# Binder substitutions at the surface of Endonuclease-8

The target was Endonuclease-8 from Actinomycetes.

Target sequence: MRLDAAIGKLRLAAVPEGHSIHRLAARHAELFAGDKVHAASPQGRFAEGAARLAGTVLEGTEAYGKHLLHHYAGELTLHVHLGLYGKFADGPGEPPPPVGQVRLRLTSDLHWLDLRGPTACELLTPPEVAALRERLGPTRCAPTPTRPGRTPGSPAARRRSRRCCWTSPWWPARG

Starting minibinder: QISEALIEQMIEDAIDIYIQAREDPEYRDMSYDEIMEKAAEMYDNEEQKEMFKFIFKTIVRLLSQ

Computed backbone of the complex, before any changes:
Amino acid sequence: MRLDAAIGKLRLAAVPEGHSIHRLAARHAELFAGDKVHAASPQGRFAEGAARLAGTVLEGTEAYGKHLLHHYAGELTLHVHLGLYGKFADGPGEPPPPVGQVRLRLTSDLHWLDLRGPTACELLTPPEVAALRERLGPTRCAPTPTRPGRTPGSPAARRRSRRCCWTSPWWPARG
Amino acid sequence: QISEALIEQMIEDAIDIYIQAREDPEYRDMSYDEIMEKAAEMYDNEEQKEMFKFIFKTIVRLLSQ
């Protein structure tokens, strides 16, 4: 490993806002809402959940504080908490071979999405979603509405509160 | 079992974690050893966990000097 490359990475670490849960929810809805998904767990630790998601339609997404929710047909909600080290990656077309610890891979005809290293990745029923909201308390961030197709209409944050302050999205380096 | 691609991913992850741990109020007070041990749990086997820990310790040593 070259120190130059590591130092260059640190200098680029002016905090990217691409890990905002609100932005992830909007992005995932753009990629998949209204579509039937294929799902797998290449690392295997979410194999049962991936099997239940496979062949379902994503109806919408939402950020609830630091928690990401995907709402699928059939009363299935995917709950993700990234924690410090959880990451999503996505891209068009066919996904690359998985590298390491991919917990969940979602694909459609047009896009793929990989989740690595979350502190929570689970399927919830509606009562379990209600219990999660109760445990976490109220949040002021507007949820992403259910989308009627592939044309996204993402709500923009309007408020100056810390929960909803979104004045300058950071997306120039999308892959 | 530990490809070049996985090693590169571990390096990128370690750098990102090092940076975010200093900035995120939820994790700012955790020691780097605690962070390392928790982050290593994202890997499936002991060989991968030990490689990540080596990489993370190296990143911390080089960048906190």

All structures and changes in binding described here came from computation, and none was measured.

## Contacts around target residues L84 and Y85

The first design carried two substitutions in the binder, M42->L and I59->V. M42, in helix 2, had rested on the target's Y85 and Q101, while I59, in helix 3, had no steady contact. The pair was predicted to be advantageous and became the running best. L42 made a backbone-to-backbone hydrogen bond with Q101, and in the shifted pose binder residues A21, K38 and D44 reached the target's L84, Y85 and Q101, respectively. These gains probably outweighed binder A5's departure from target V99.

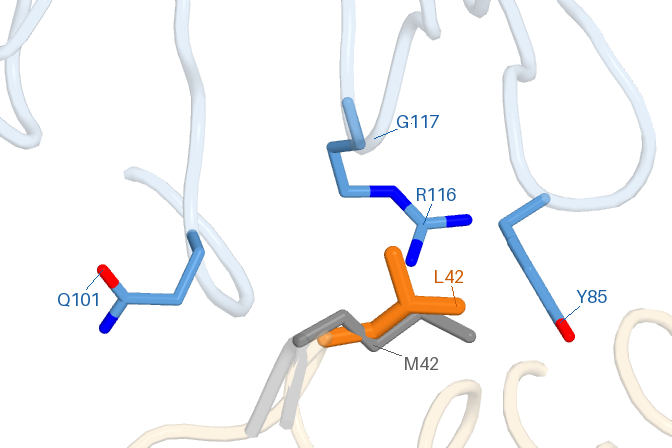
M42->L near target Y85 and Q101, with the old binder overlaid on the new pose, the old side chain gray, the new one orange and target residues blue. These views use one predicted model apiece and draw its polar contacts as dashes; only those that persist from model to model count as bonds in the text.

Next came A21->M in helix 1 and Y27->E in the following loop. Both original residues lay against target L84, and Y27 also hydrogen-bonded to its backbone. The prediction was strongly damaging. Both replacements still touched L84, but E27 bonded to target H81 instead. Losing the backbone bond and placing a charge beside a leucine may have been costly.

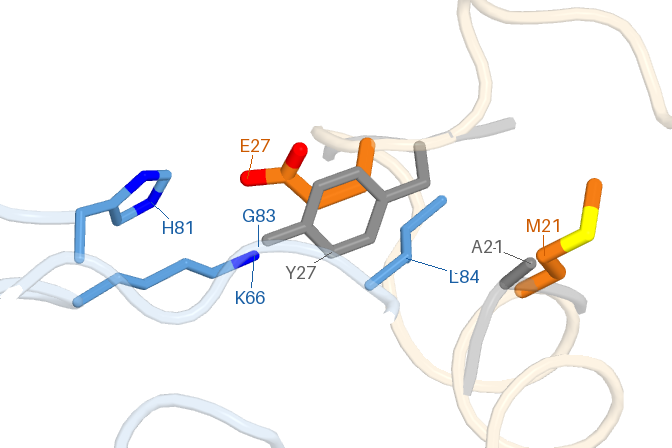
Y27->E and A21->M near target H81, G83 and L84.

## Helix 1 and the loops it faces

D13->E and E23->I both altered helix 1, where D13 formed a salt bridge with target R116 and E23 had no steady partner. Together they were predicted to be very damaging. E13 kept the bridge and I23 grazed target P16 and E17, so the contacts offered no clear explanation.

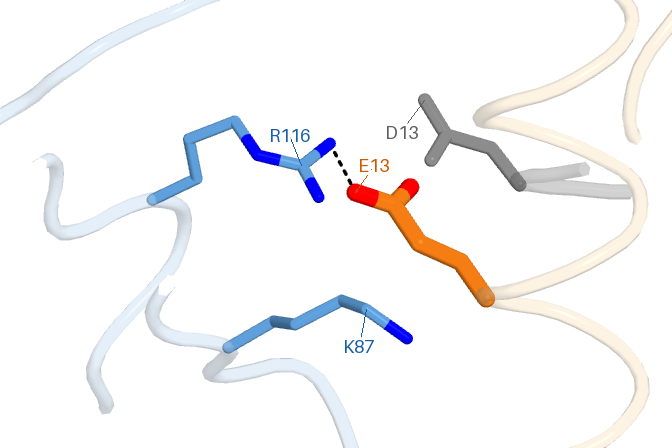
D13->E beside target K87 and R116.

Another helix 1 design combined E8->M with Q20->K. E8 had no lasting contact, whereas Q20 leaned on target L84 and hydrogen-bonded to the backbone of target G83. This design, predicted to be advantageous, became the running best. K20 preserved both interactions and M8 found no steady partner. Lysine suits such a site, with a long nonpolar stem and a hydrogen-bond donor at its tip, but the contacts did not account for the gain.

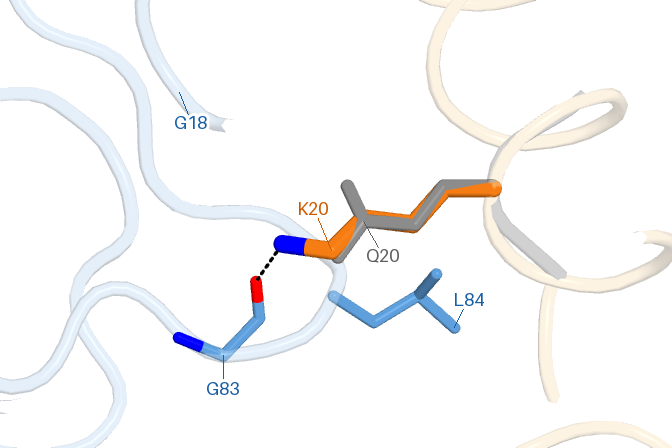
Q20->K beside target G83 and L84.

A21->L was paired with Y32->E in helix 2. A21 had touched target L84, and Y32 target C164. The substitutions were predicted to be tolerated, with little net change, and the running best stood. E32 lost its contact, L21 stayed on L84, and binder K20 gained a bond to the L84 backbone. Position 21 apparently had room for more bulk, which made Y27->E the likelier cause of the damage seen with A21->M.

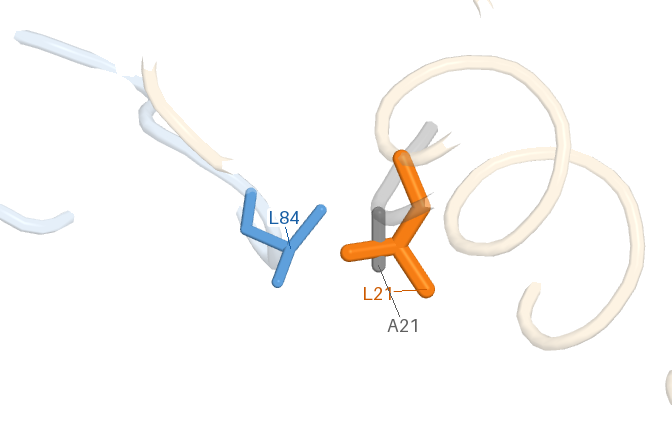
A21->L against target L84.

D13->N came with the reversion K20->Q. In the running best, D13 bridged to both K87 and R116 of the target, and K20 engaged target G83 and L84. Predictions marked the combination as severely damaging. Q20 retained its contacts, but neutral N13 only brushed K87, and binder E12 lost its own bridge to that lysine. Removing a negative charge from this basic patch was a plausible cause, though the reversion may have contributed.

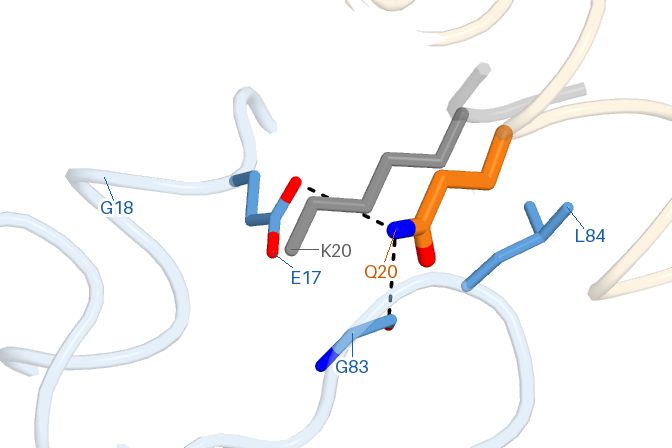
K20->Q near target G83 and L84.

## The binder's flanks along Y85

K38->Q in helix 2 was tested with D44->N in the next loop. K38 had lain on target Y85, while D44 touched target G100 and hydrogen-bonded to target Q101. The predicted effect was advantageous, so both were carried into the running best. N44 did what the aspartate had done, and Q38 added a hydrogen bond to Y85 while still packing there. An amide can donate to or accept from a tyrosine hydroxyl, and that bond may explain the gain, although neither substitution was tested alone.

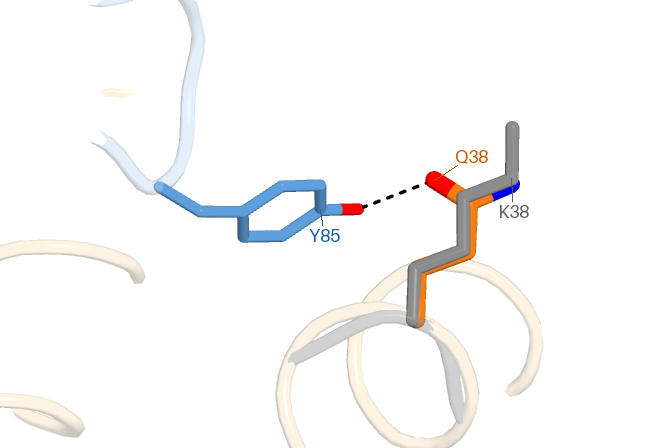
K38->Q beside target Y85.

Y32->F and I35->E both fell in helix 2. Y32 now had no steady contact, but I35 sat against target L84 and Y85. The design was predicted to be highly damaging. F32 remained free, while E35 left L84 and scarcely reached Y85. A carboxylate was probably a poor replacement for isoleucine on this hydrophobic surface.

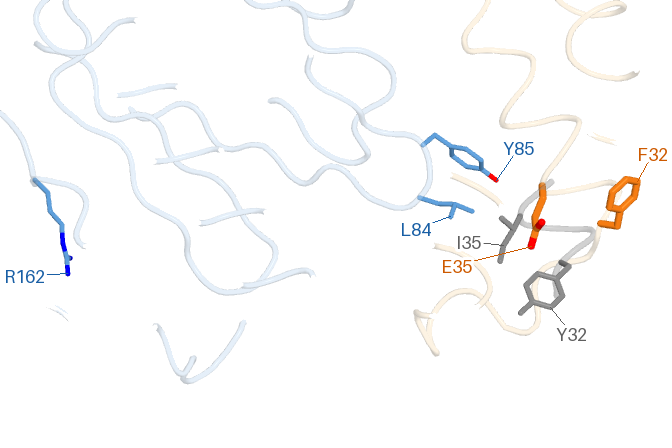
I35->E and Y32->F, with target L84, Y85 and R162.

I17->D changed the helix 1 residue that packed on the same two target side chains, and D29->V changed a loop residue with no steady contact. This was predicted to be heavily damaging. V29 gained no partner, and D17 abandoned L84 and Y85 for a salt bridge with target K87, which binder D13 lost. The design seemingly gave up hydrophobic packing just to exchange one bridge for another.

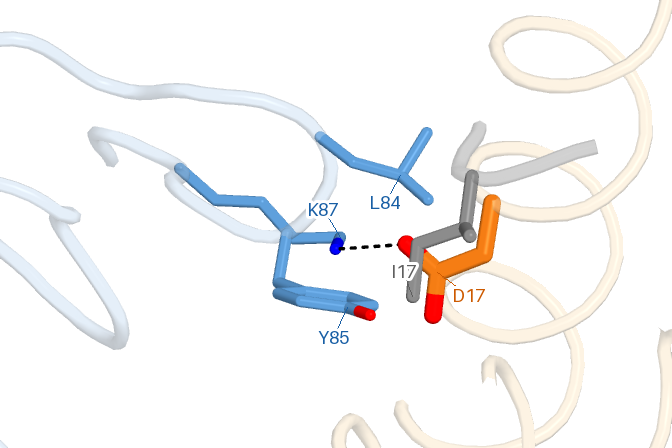
I17->D among target L84, Y85 and K87.

Y27->Q was combined with L42->F. Y27 had covered target G83 and L84 and bonded to the L84 backbone; L42 touched target Y85 and bonded to the backbone of target Q101. A strongly damaging effect was predicted. Q27 hardly touched L84, F42 kept only the Y85 packing, and binder E26 lost its salt bridge to target K66. Both substituted positions lost their hydrogen bonds, so either substitution could have been responsible.

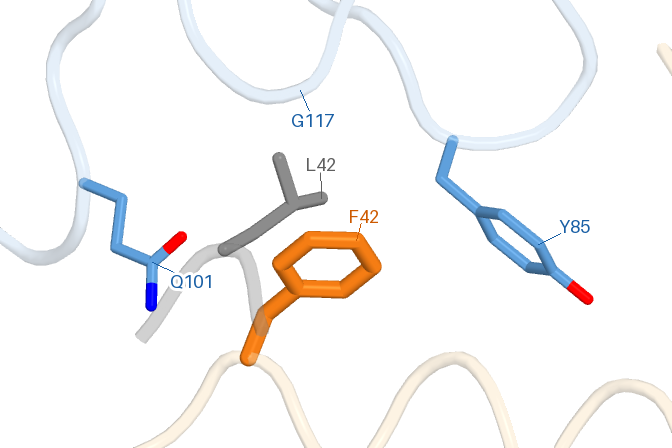
L42->F near target Y85, Q101 and G117.

## Around target K87 and the neighboring surface

D13->N appeared again, now with M8->L. M8 had come to rest on target A6, and D13 still bridged to target K87 and R116. The pair was predicted to be very damaging. L8 lost its contact and N13 formed neither bridge. Seeing this result with two different companion substitutions strengthened the inference that position 13 needed its aspartate.

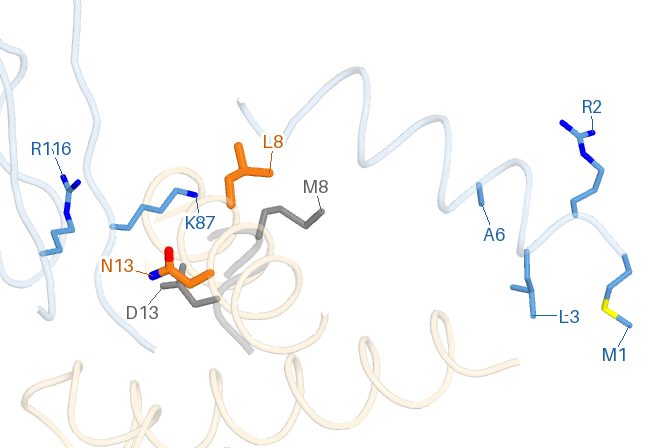
D13->N and M8->L, with target A6, K87 and R116.

R28->H accompanied A39->L. The binder's loop residue R28 had been close to the like charge of target R158, and A39, in helix 2, packed on target Y85. The predicted outcome was severely damaging. H28 grazed target W171, L39 remained on Y85, and binder A21 came off target L84. Any relief from repulsion was apparently outweighed, perhaps because leucine was too bulky for the place alanine had occupied.

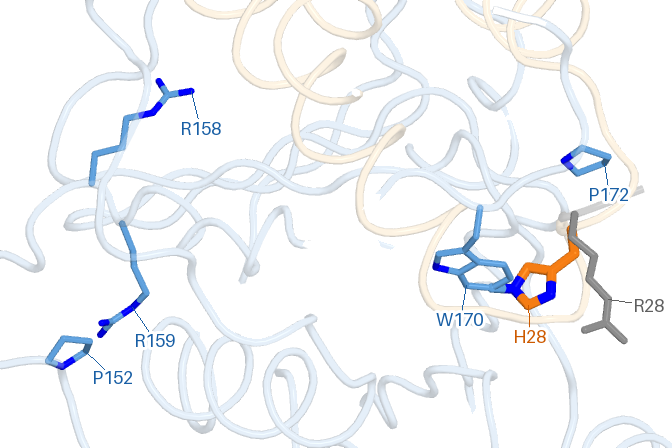
R28->H near target R158 and W170.

I17->M and E26->P replaced a residue packed on target L84 and Y85 and a loop residue bridged to target K66. These were predicted to be highly damaging. M17 reached only Y85, and P26 made no steady contact. The lost bridge, proline's constraint on the loop and poorer coverage of L84 could each have mattered.

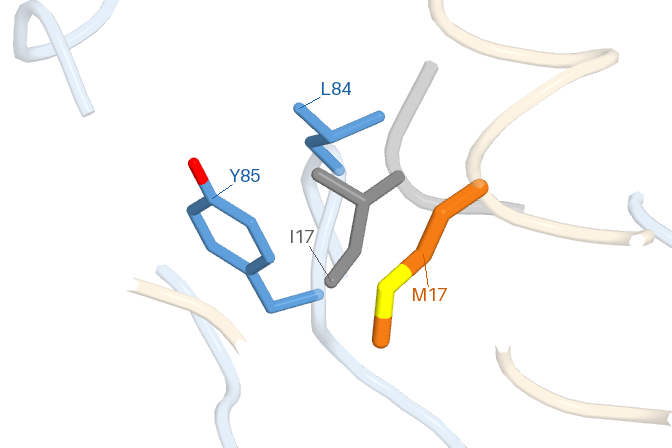
I17->M beside target L84 and Y85.

D13->Q with I17->L altered both the bridges to target K87 and R116 and the residue lying on target L84 and Y85. The combination was predicted to be strongly damaging. L17 kept both partners, though binder A21 slipped off L84 and binder I35 off Y85. Q13 touched K87 and bonded to the Y85 backbone, which probably could not compensate for the missing charge.

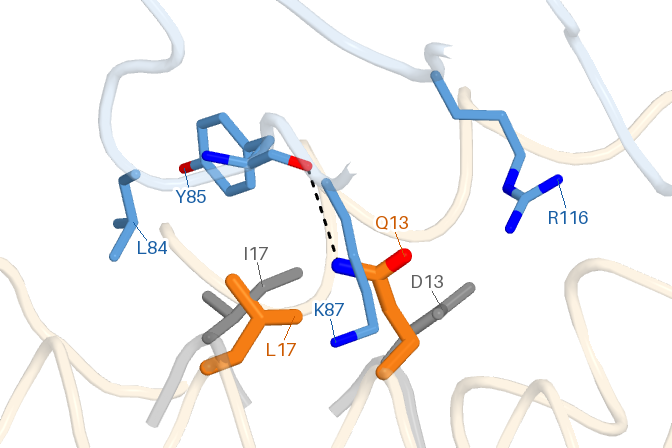
D13->Q and I17->L among target L84, Y85, K87 and R116.

## Helix 1 along target K9, L10 and R116

I15->L in helix 1 was joined by A39->G. I15 had packed on target L10, and A39 on target Y85. Both were predicted to be tolerated, with essentially no change, so the running best was kept. L15 still met L10. G39 made only slight contact with Y85 and binder I35 left it, but new contacts from binder Y32 and K57 around target W170 and W171 may have offset those losses.

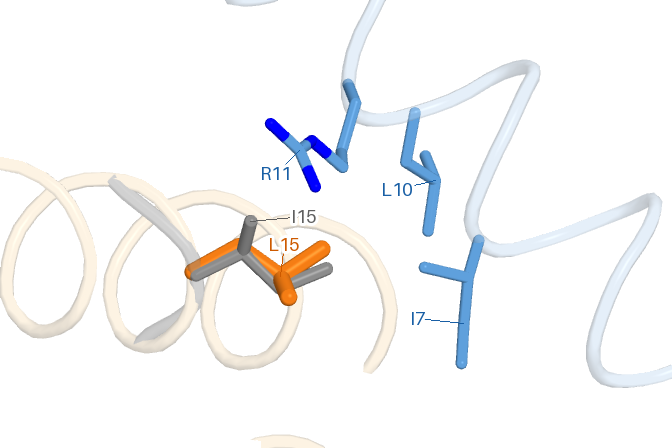
I15->L near target I7, L10 and R11.

E12->F was tried with A39->Q. E12 had formed salt bridges with target K9 and K87, while A39 lay on target Y85. The prediction was heavily damaging. F12 merely brushed target P16, and although Q39 stayed on Y85 and hydrogen-bonded to K87, binder D13 lost its bridge there. Weaker charge pairing was a likely cause, and extra bulk at position 39 may have added to it.

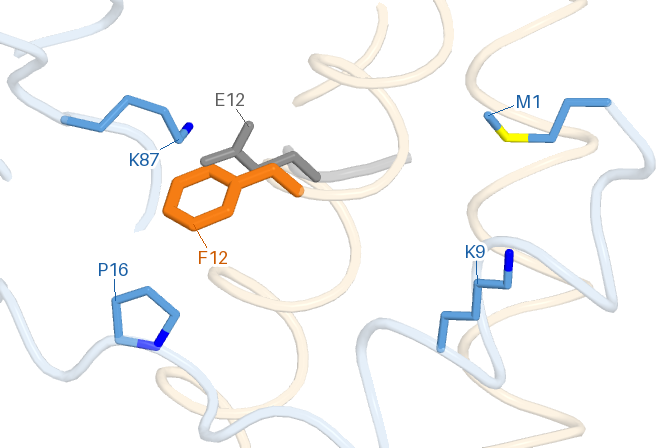
E12->F near target K9, P16 and K87.

Q9->R was paired with I15->L. Q9, in helix 1, had rested on target V99 and R116, and I15 on target L10. This design was predicted to be damaging, though less severely than the earlier losses. R9 kept the packing but brought its positive charge close to R116, and L15 only grazed L10. Because I15->L had been tolerated in another pairing, repulsion between the arginines was the likelier explanation.

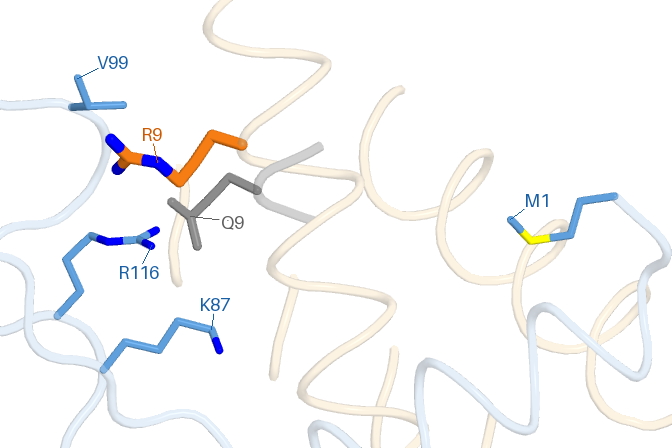
Q9->R beside target V99 and R116.

## What the target wants from a binder

The best design overall carried E8->M, Q20->K, K38->Q, M42->L, D44->N and I59->V. It was predicted to bind far better than the starting design, and its interface was modelled with confidence.

Final sequence: QISEALIMQMIEDAIDIYIKAREDPEYRDMSYDEIMEQAAELYNNEEQKEMFKFIFKTVVRLLSQ

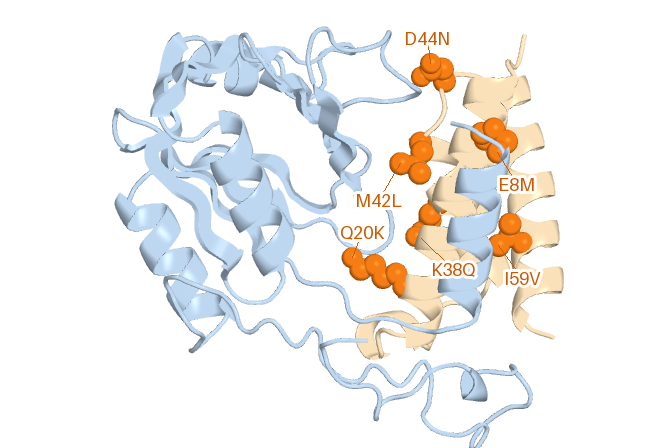
The final complex, with the target pale blue, the binder pale orange and side chains that differ from the start shown as orange spheres.

Because substitutions came in pairs, preferences at single positions remained inferences. The predictions favored a hydrophobic cover for target L84 and Y85, built from binder I17, Y27, I35 and L42, with a small residue at position 39. They also favored hydrogen bonds around its rim: binder K20 and Y27 to the target backbone at G83 and L84, Q38 to target Y85, and N44 and the L42 backbone to target Q101.

Beside that patch, the predictions favored acidic partners for the target's basic residues. Binder E12, D13 and D16 served target K9, K87 and R116, while binder D24 and E26 paired with target K66. Aspartate looked especially important at position 13, since every design replacing it, even with glutamate, was predicted to be much worse. Binder positions 15 and 21 appeared more forgiving and could accept leucine.

The predictions argued against acids at binder positions 17, 27 and 35, large side chains at 39, removing the negative charges at 12, 13 and 26, and a positive charge at position 9 beside target R116.